A minibinder against a Eubacteriales NO VEIN C-terminal domain-containing protein

Target sequence: MINENQVVDYVCKYLEDNNYTVDEHRNTNEKGYDIVAFNENGKKLIIEAKGGTSSKPGTNRYGKDFNQKQVKTHVSVAIYAVGKVINFDPDCEVGIALPENDEHVRAMKKIQKVIDLLAIKVYWVSSNGEVTVE

Starting binder sequence: SSEERKREMAEMLAELKELVAEGASAEEVFAIYEELLKEIMSSGDDEDTLKFLSAAHDVLVEYLLMLAERKRQ

The predicted pose of the binder on its target:
Amino acid sequence: MINENQVVDYVCKYLEDNNYTVDEHRNTNEKGYDIVAFNENGKKLIIEAKGGTSSKPGTNRYGKDFNQKQVKTHVSVAIYAVGKVINFDPDCEVGIALPENDEHVRAMKKIQKVIDLLAIKVYWVSSNGEVTVE
Amino acid sequence: SSEERKREMAEMLAELKELVAEGASAEEVFAIYEELLKEIMSSGDDEDTLKFLSAAHDVLVEYLLMLAERKRQ
């Protein structure tokens, strides 16, 4: 199972391979943006990333499948964060990055209308680090 | 206490629903949603907390759809 730090790292690598410049000076201590990037034209992209139970080995949920509350929390936090960006910075592109597993895919499909209408990019990250953008 | 926190979450959820139904500003809606989500995330995994999370999620999704429709007009 992929943790959030890995999700962030894989998506940043994907963005750099696709002509984005990733802002490496970001501070996430206050639950700020996980990924800030700019395309070739300077268009800003903000991505909220969620990952596995913990990046710290030894927790009860390290390496375990996601439960219902965890998945719903991930989606709720992510859509709230990008909703704020869209509202306060409407020229910014927004994305959500999640582990590609059945639980997260199903939860995101339930809100597909929001994703489509707000033009939110979804970055699916496989356990081996492959990134698919929808 | 656990019961007091659940009462507070219920009150915040009720206010969130009213604000969304009234078409309140994003600032007002997001402020209540953020506080409610913080309480939910700091709570345990019991059935009542999951119900609050699900309800808050549905209301936020409804609000974001309303915002999207307003921007298209």

The site comprised a target helix running from Gln68 to Asn87 and a neighbouring stretch from Ile111 to Leu118. The binder met it with its second and third helices and the loop between them. All structures and binding effects, however plausible, were computed rather than measured. Substitutions always refer to the binder.

Variant 1. E34Y and T49K replaced Glu34, which hydrogen-bonded to and packed against target Tyr80, and Thr49, which grazed target Lys69. Predicted binding showed a large loss relative to the starting design, and no reliable complex emerged. Tyrosine may have disrupted the Tyr80 pairing, or the added lysine may have repelled Lys69.

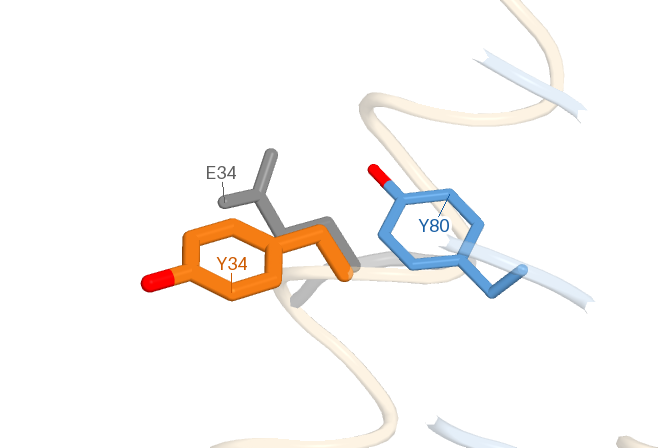
E34Y near target Tyr80, overlaid on the earlier pose, with the old side chain gray, the new one orange and target residues blue. In every panel, a dashed line is a polar contact in that particular model; the discussion ignores those that don't recur across predictions.

Variant 2. L60F replaced a third-helix leucine lying against target Ile79 and Tyr80. Predicted affinity did not move appreciably, and leucine stayed. Phenylalanine touched the same two residues, suggesting that this hydrophobic patch accommodated either side chain.

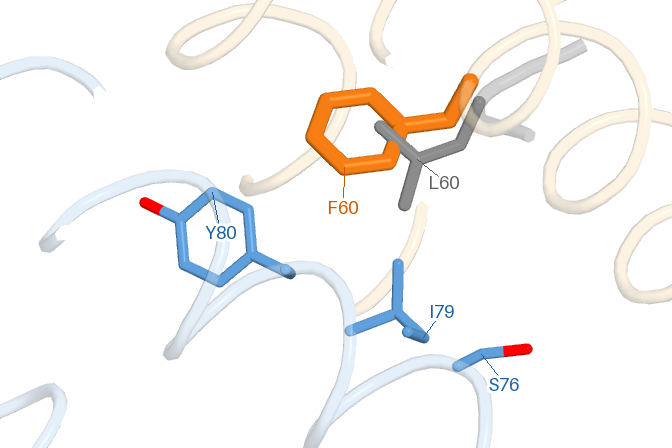
L60F with target Ser76, Ile79 and Tyr80.

Variant 3. T49V and S54N altered third-helix residues that only brushed target Lys69 and Lys72, respectively. The pair looked like an improvement in the model and became the working design. Val49 packed against Lys69, binder Asp45 stopped doing so, and Asn54 remained marginal. Valine may have suited the lysine's hydrocarbon stem, although neither substitution was tested alone.

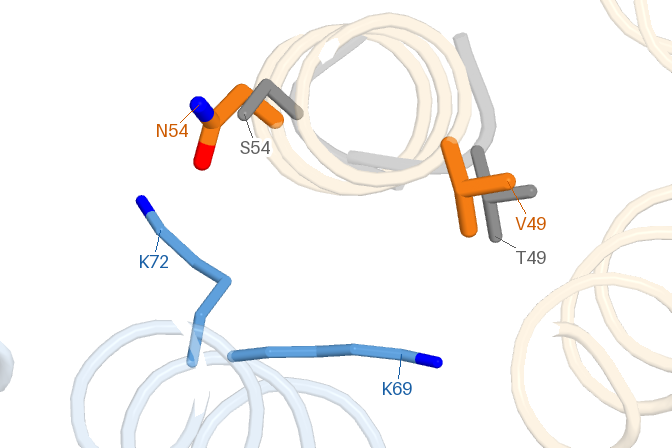
T49V and S54N with target Lys69 and Lys72.

Variant 4. L65M changed a third-helix leucine resting on target Lys113 and Val114. The result was a predicted gain in binding, and the substitution was carried forward. Met65 kept both contacts and added target Leu117, perhaps through its longer reach. Binder Asp45 again packed on target Lys69, and binder Leu64 met target Gly83.

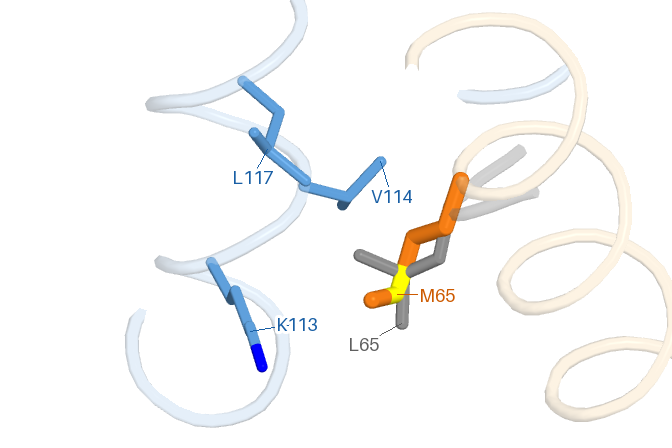
L65M with target Lys113, Val114 and Leu117.

Variant 5. E27D shortened Glu27, then without a steady target contact, and K71R replaced a lysine hydrogen-bonded to the backbone of target Ile86. Predicted affinity fell sharply, with no dependable pose. Both substitutions preserved charge, and the contacts did not explain the loss.

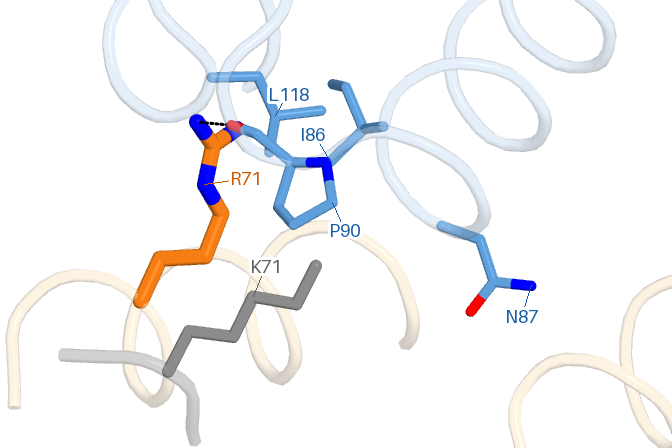
K71R with target Ile86, Asn87, Pro90 and Leu118.

Variant 6. F30Y and R72Q were combined. Phe30, on the second helix, packed against target Tyr80, Gly83, Lys84, Asn87 and Phe88, with a backbone hydrogen bond to Tyr80; binder Arg72 had no consistent partner. Computationally, this looked like a large step backward, and the binder could not be placed reliably. The added hydroxyl may have fitted poorly in Phe30's close surroundings, though R72Q could have contributed.

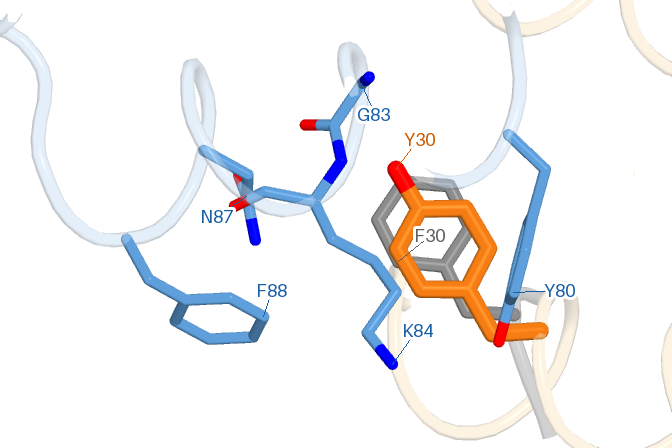
F30Y with target Tyr80, Gly83, Lys84, Asn87 and Phe88.

Variant 7. V49F and L50H changed Val49, by then only grazing target Lys69, and Leu50, which packed against it. Predicted binding fell far below that of the working design. Both new rings contacted Lys69, but binder Ile40 lost its backbone hydrogen bond to that lysine, and binder Phe30 and Leu37 lost target Phe88 and Val77, respectively. The added bulk may have displaced the second helix.

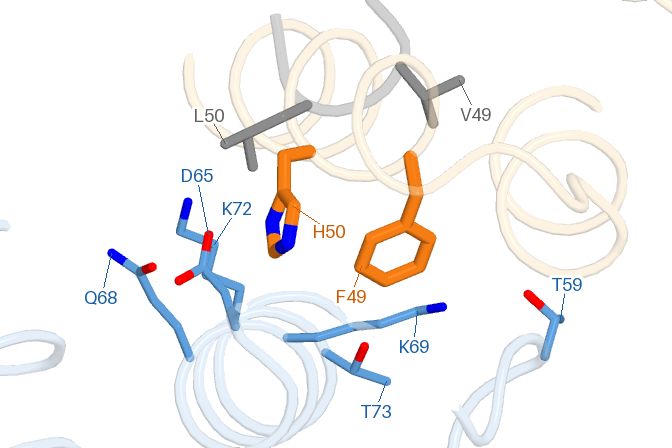
V49F and L50H with target residues including Gln68, Lys69, Lys72 and Thr73.

Variant 8. F30A, V61D and A68N replaced the ring beside target Tyr80 and Gly83, a valine on target Val114 and an alanine on target Leu118. Modelled affinity dropped steeply, and no trustworthy complex formed. Removing the ring and placing polar groups against hydrophobic residues were both plausible causes.

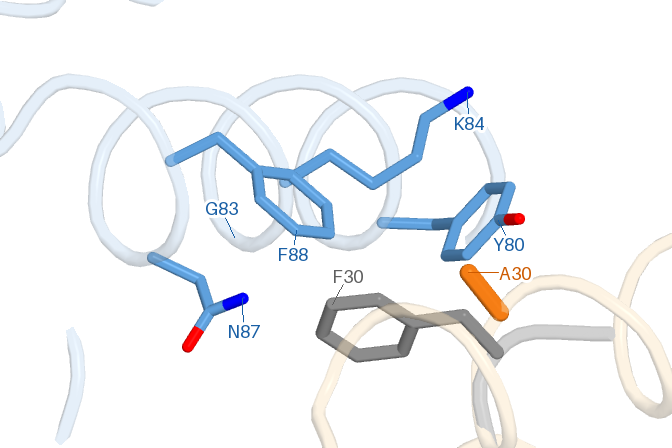
F30A overlaid on the earlier pose, with target Tyr80, Gly83, Lys84, Asn87 and Phe88.

Variant 9. Y33F, L67F and K71R altered Tyr33, packed on target Tyr80; Leu67, just touching target Asn87; and Lys71, bonded to the target Ile86 backbone. The variant was a predicted improvement and became the working design. Phe33 retained Tyr80, binder Phe67 packed against Ile86, Asn87 and target Leu118, and Arg71 packed on Ile86 without the hydrogen bond. Binder Phe30 lost its bond to Tyr80 and its contacts with Asn87 and target Phe88, while binder Ala26, Leu60 and Leu64 gained packing. Phe67's wider coverage was a plausible but unisolated cause. The tolerance of Arg71 here cast suspicion on E27D in variant 5.

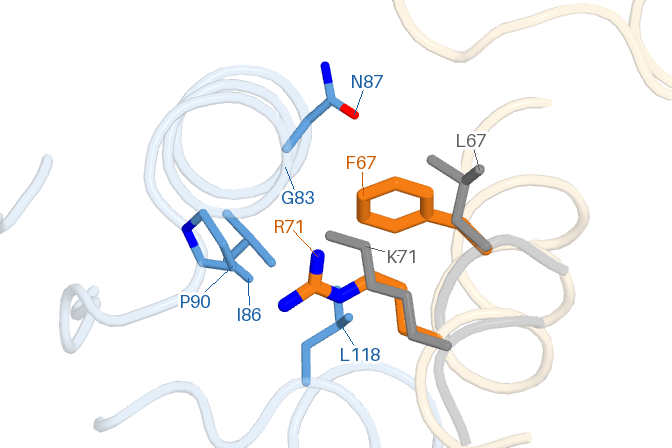
L67F and K71R with target Gly83, Ile86, Asn87, Pro90 and Leu118.

Variant 10. E34L and L60F replaced the glutamate hydrogen-bonded to target Tyr80 and the leucine against target Ile79 and Tyr80. The outcome was a large predicted loss in binding, without a credible pose. Because L60F alone had been neutral, the likelier cause was Leu34, whose side chain could not form that bond.

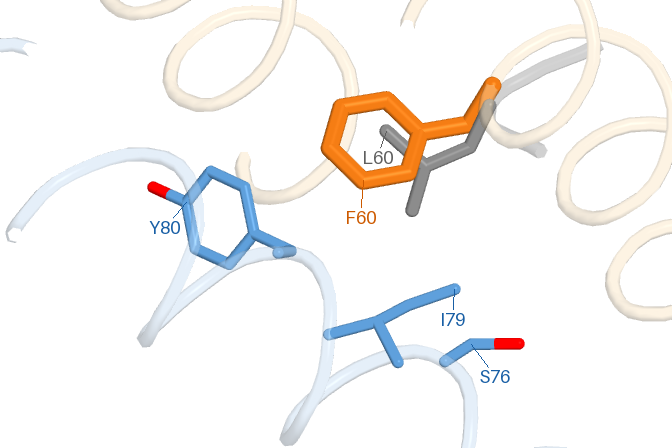
L60F overlaid on the earlier pose, with target Ser76, Ile79 and Tyr80.

Variant 11. F30I, F33L and A68P replaced two rings flanking target Tyr80 and an alanine against target Leu117 and Leu118. Predicted affinity moved far downward, leaving the pose uncertain. The aliphatic replacements may have covered Tyr80 less well, and proline could have distorted the third helix.

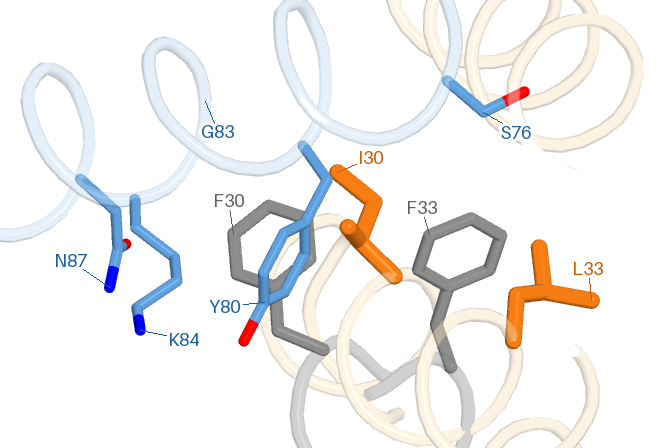
F30I and F33L overlaid on the earlier pose, with target Ser76, Tyr80, Gly83, Lys84 and Asn87.

Variant 12. E27S, F30N and L53D changed Glu27, now hydrogen-bonded to target Asn87; Phe30, on target Tyr80, Gly83 and Lys84; and Leu53, against target Lys69 and Lys72. In the model this was a major setback, with no settled binding mode. The loss of two hydrophobic side chains probably mattered, though the three effects were inseparable.

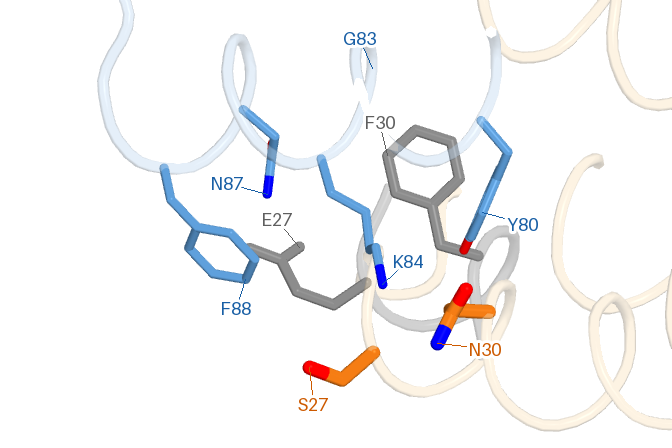
E27S and F30N with target Tyr80, Gly83, Lys84, Asn87 and Phe88.

Variant 13. L53E and R71N replaced the leucine against target Lys69 and Lys72 and the arginine on target Ile86. Binding was predicted to be much weaker than in the working design, and no reliable complex was obtained. Opposite charge may not have compensated for leucine's fit along the lysine stems, and asparagine may have fallen short of Ile86.

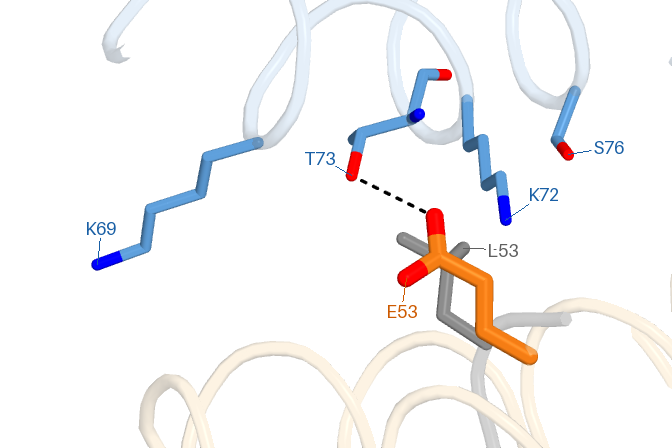
L53E with target Lys69, Lys72, Thr73 and Ser76.

Variant 14. E34R and L53I altered the glutamate bonded to target Tyr80 and the leucine beside target Lys69 and Lys72. Computed affinity declined steeply, and the placement was unreliable. Arginine's side chain could not accept a hydrogen bond as glutamate's could. Isoleucine, although hydrophobic, branches nearer the backbone and may have fitted differently.

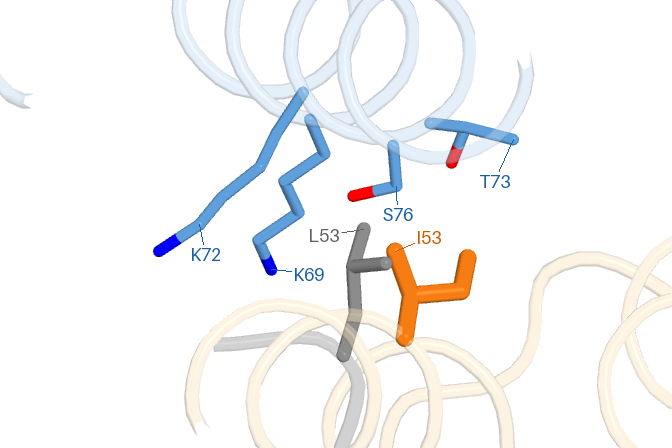
L53I with target Lys69, Lys72, Thr73 and Ser76.

Variant 15. F30E, H57R and V61P replaced Phe30 beside target Tyr80, Gly83 and Lys84; His57, which packed on target Lys72 and hydrogen-bonded to target Ser76; and Val61 on target Ile111. The prediction was a large step backward, with no convincing complex. A charge in place of the ring, arginine next to Lys72 and a mid-helix proline could each have been responsible.

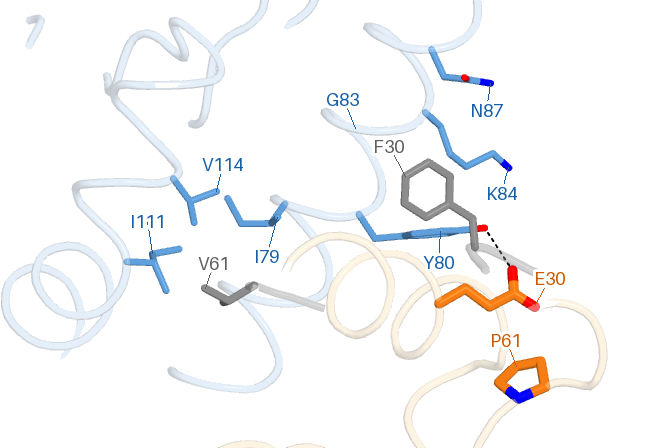
F30E and V61P with target residues including Tyr80, Gly83, Ile111 and Val114.

Variant 16. I32Q and N54T changed Ile32, which had no regular target contact, and Asn54, which skimmed target Lys72. Predicted binding was roughly at parity with the working design, which was retained. Both positions stayed peripheral, probably explaining the tolerance. Binder Leu50 gained target Gln68, while binder Ala26 lost target Asn87.

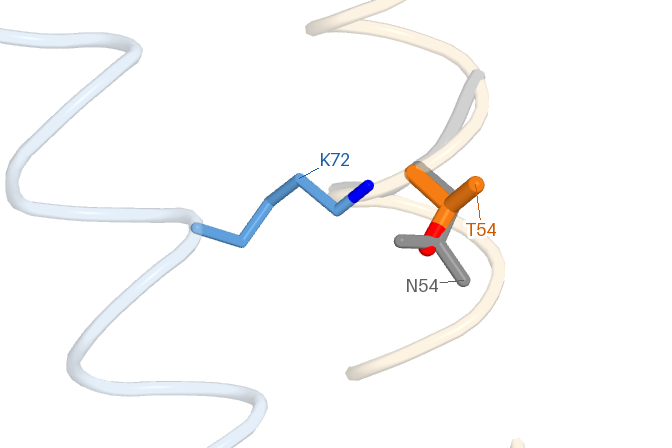
N54T with target Lys72.

Variant 17. M65L reverted the methionine lying against target Lys113, Val114 and Leu117. Modelled affinity was essentially unchanged, and methionine stayed. Leucine lost only the Leu117 contact, so methionine's earlier advantage apparently depended on the surrounding sequence.

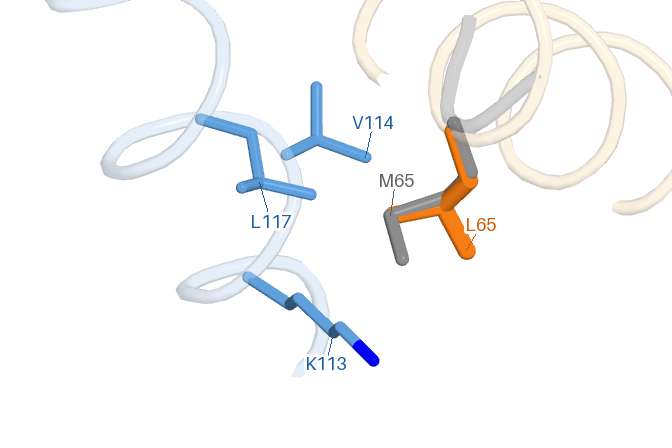
M65L with target Lys113, Val114 and Leu117.

Variant 18. L64V and R71Y replaced Leu64, which bridged target Ile79, Val114 and Leu118, and Arg71 on target Ile86. The variant looked far poorer in prediction and lacked a dependable pose. Valine may have been too short to span both target helices, or tyrosine too rigid beside Ile86.

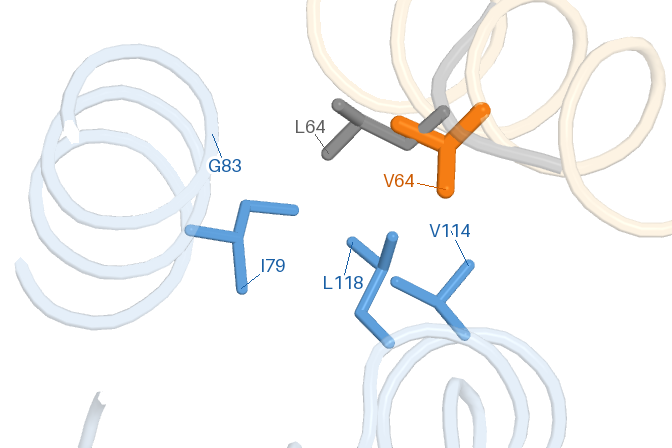
L64V overlaid on the earlier pose, with target Ile79, Gly83, Val114 and Leu118.

Variant 19. L60F and R72N changed the leucine on target Ile79 and Tyr80 and binder Arg72, now packed against target Leu117. The result was a predicted gain over the working design, and both were kept. Phe60 held the same partners, while Asn72 only brushed Leu117. Binder Phe30 replaced Ala26 against target Asn87, and binder Leu37 reached target Ser76. The contacts gave no clear explanation, and L60F had been neutral in the starting sequence, so neither substitution could be credited alone.

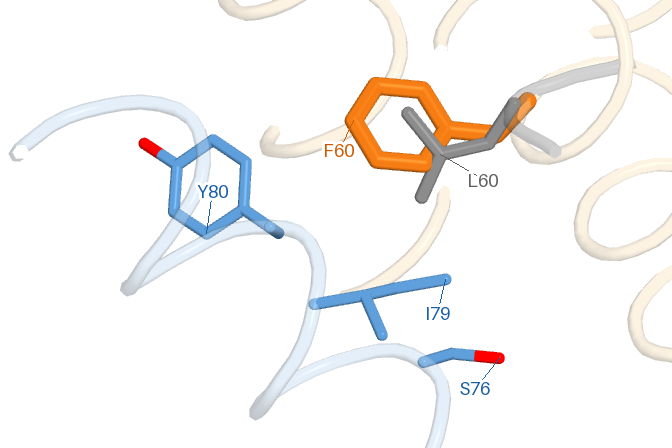
L60F with target Ser76, Ile79 and Tyr80.

Variant 19 was the best design overall, with a confidently modelled interface and predicted binding far better than at the start. It carried Y33F, T49V, S54N, L60F, L65M, L67F, K71R and R72N.

Final binder sequence: SSEERKREMAEMLAELKELVAEGASAEEVFAIFEELLKEIMSSGDDEDVLKFLNAAHDVFVEYLMMFAERRNQ

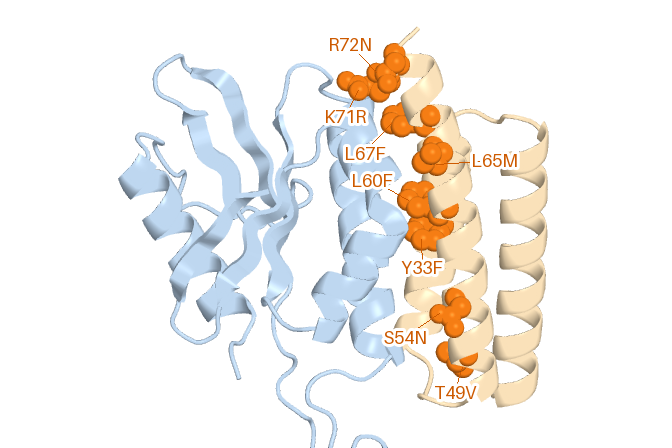
The final complex, with the target pale blue, the binder pale orange and side chains differing from the start as orange spheres.

The predictions favored a hydrophobic surround for target Tyr80, formed by binder Phe30, Phe33 and phenylalanine or leucine at 60, with Glu34 supplying a hydrogen bond. Along the third helix they favored nonpolar Val61, Leu64, methionine or leucine at 65, Phe67 and a small Ala68, together covering target Ile79, Ile86, Ile111, Val114, Leu117 and Leu118. Lysine or arginine served at binder position 71. Target Lys69 was held by aliphatic binder residues, notably Leu50 and Leu53, by backbone hydrogen bonds from binder residues 40, 43 and 44, and by a salt bridge from binder Asp45. Binder His57 bonded to target Ser76.

The predictions disfavored replacing binder Phe30, Glu34 or Leu53, shortening Leu64, crowding positions 49 and 50 with rings, and placing prolines or charges in the third helix's hydrophobic face. Each of these warnings rested on combined substitutions, so the individual contributions remained inferences.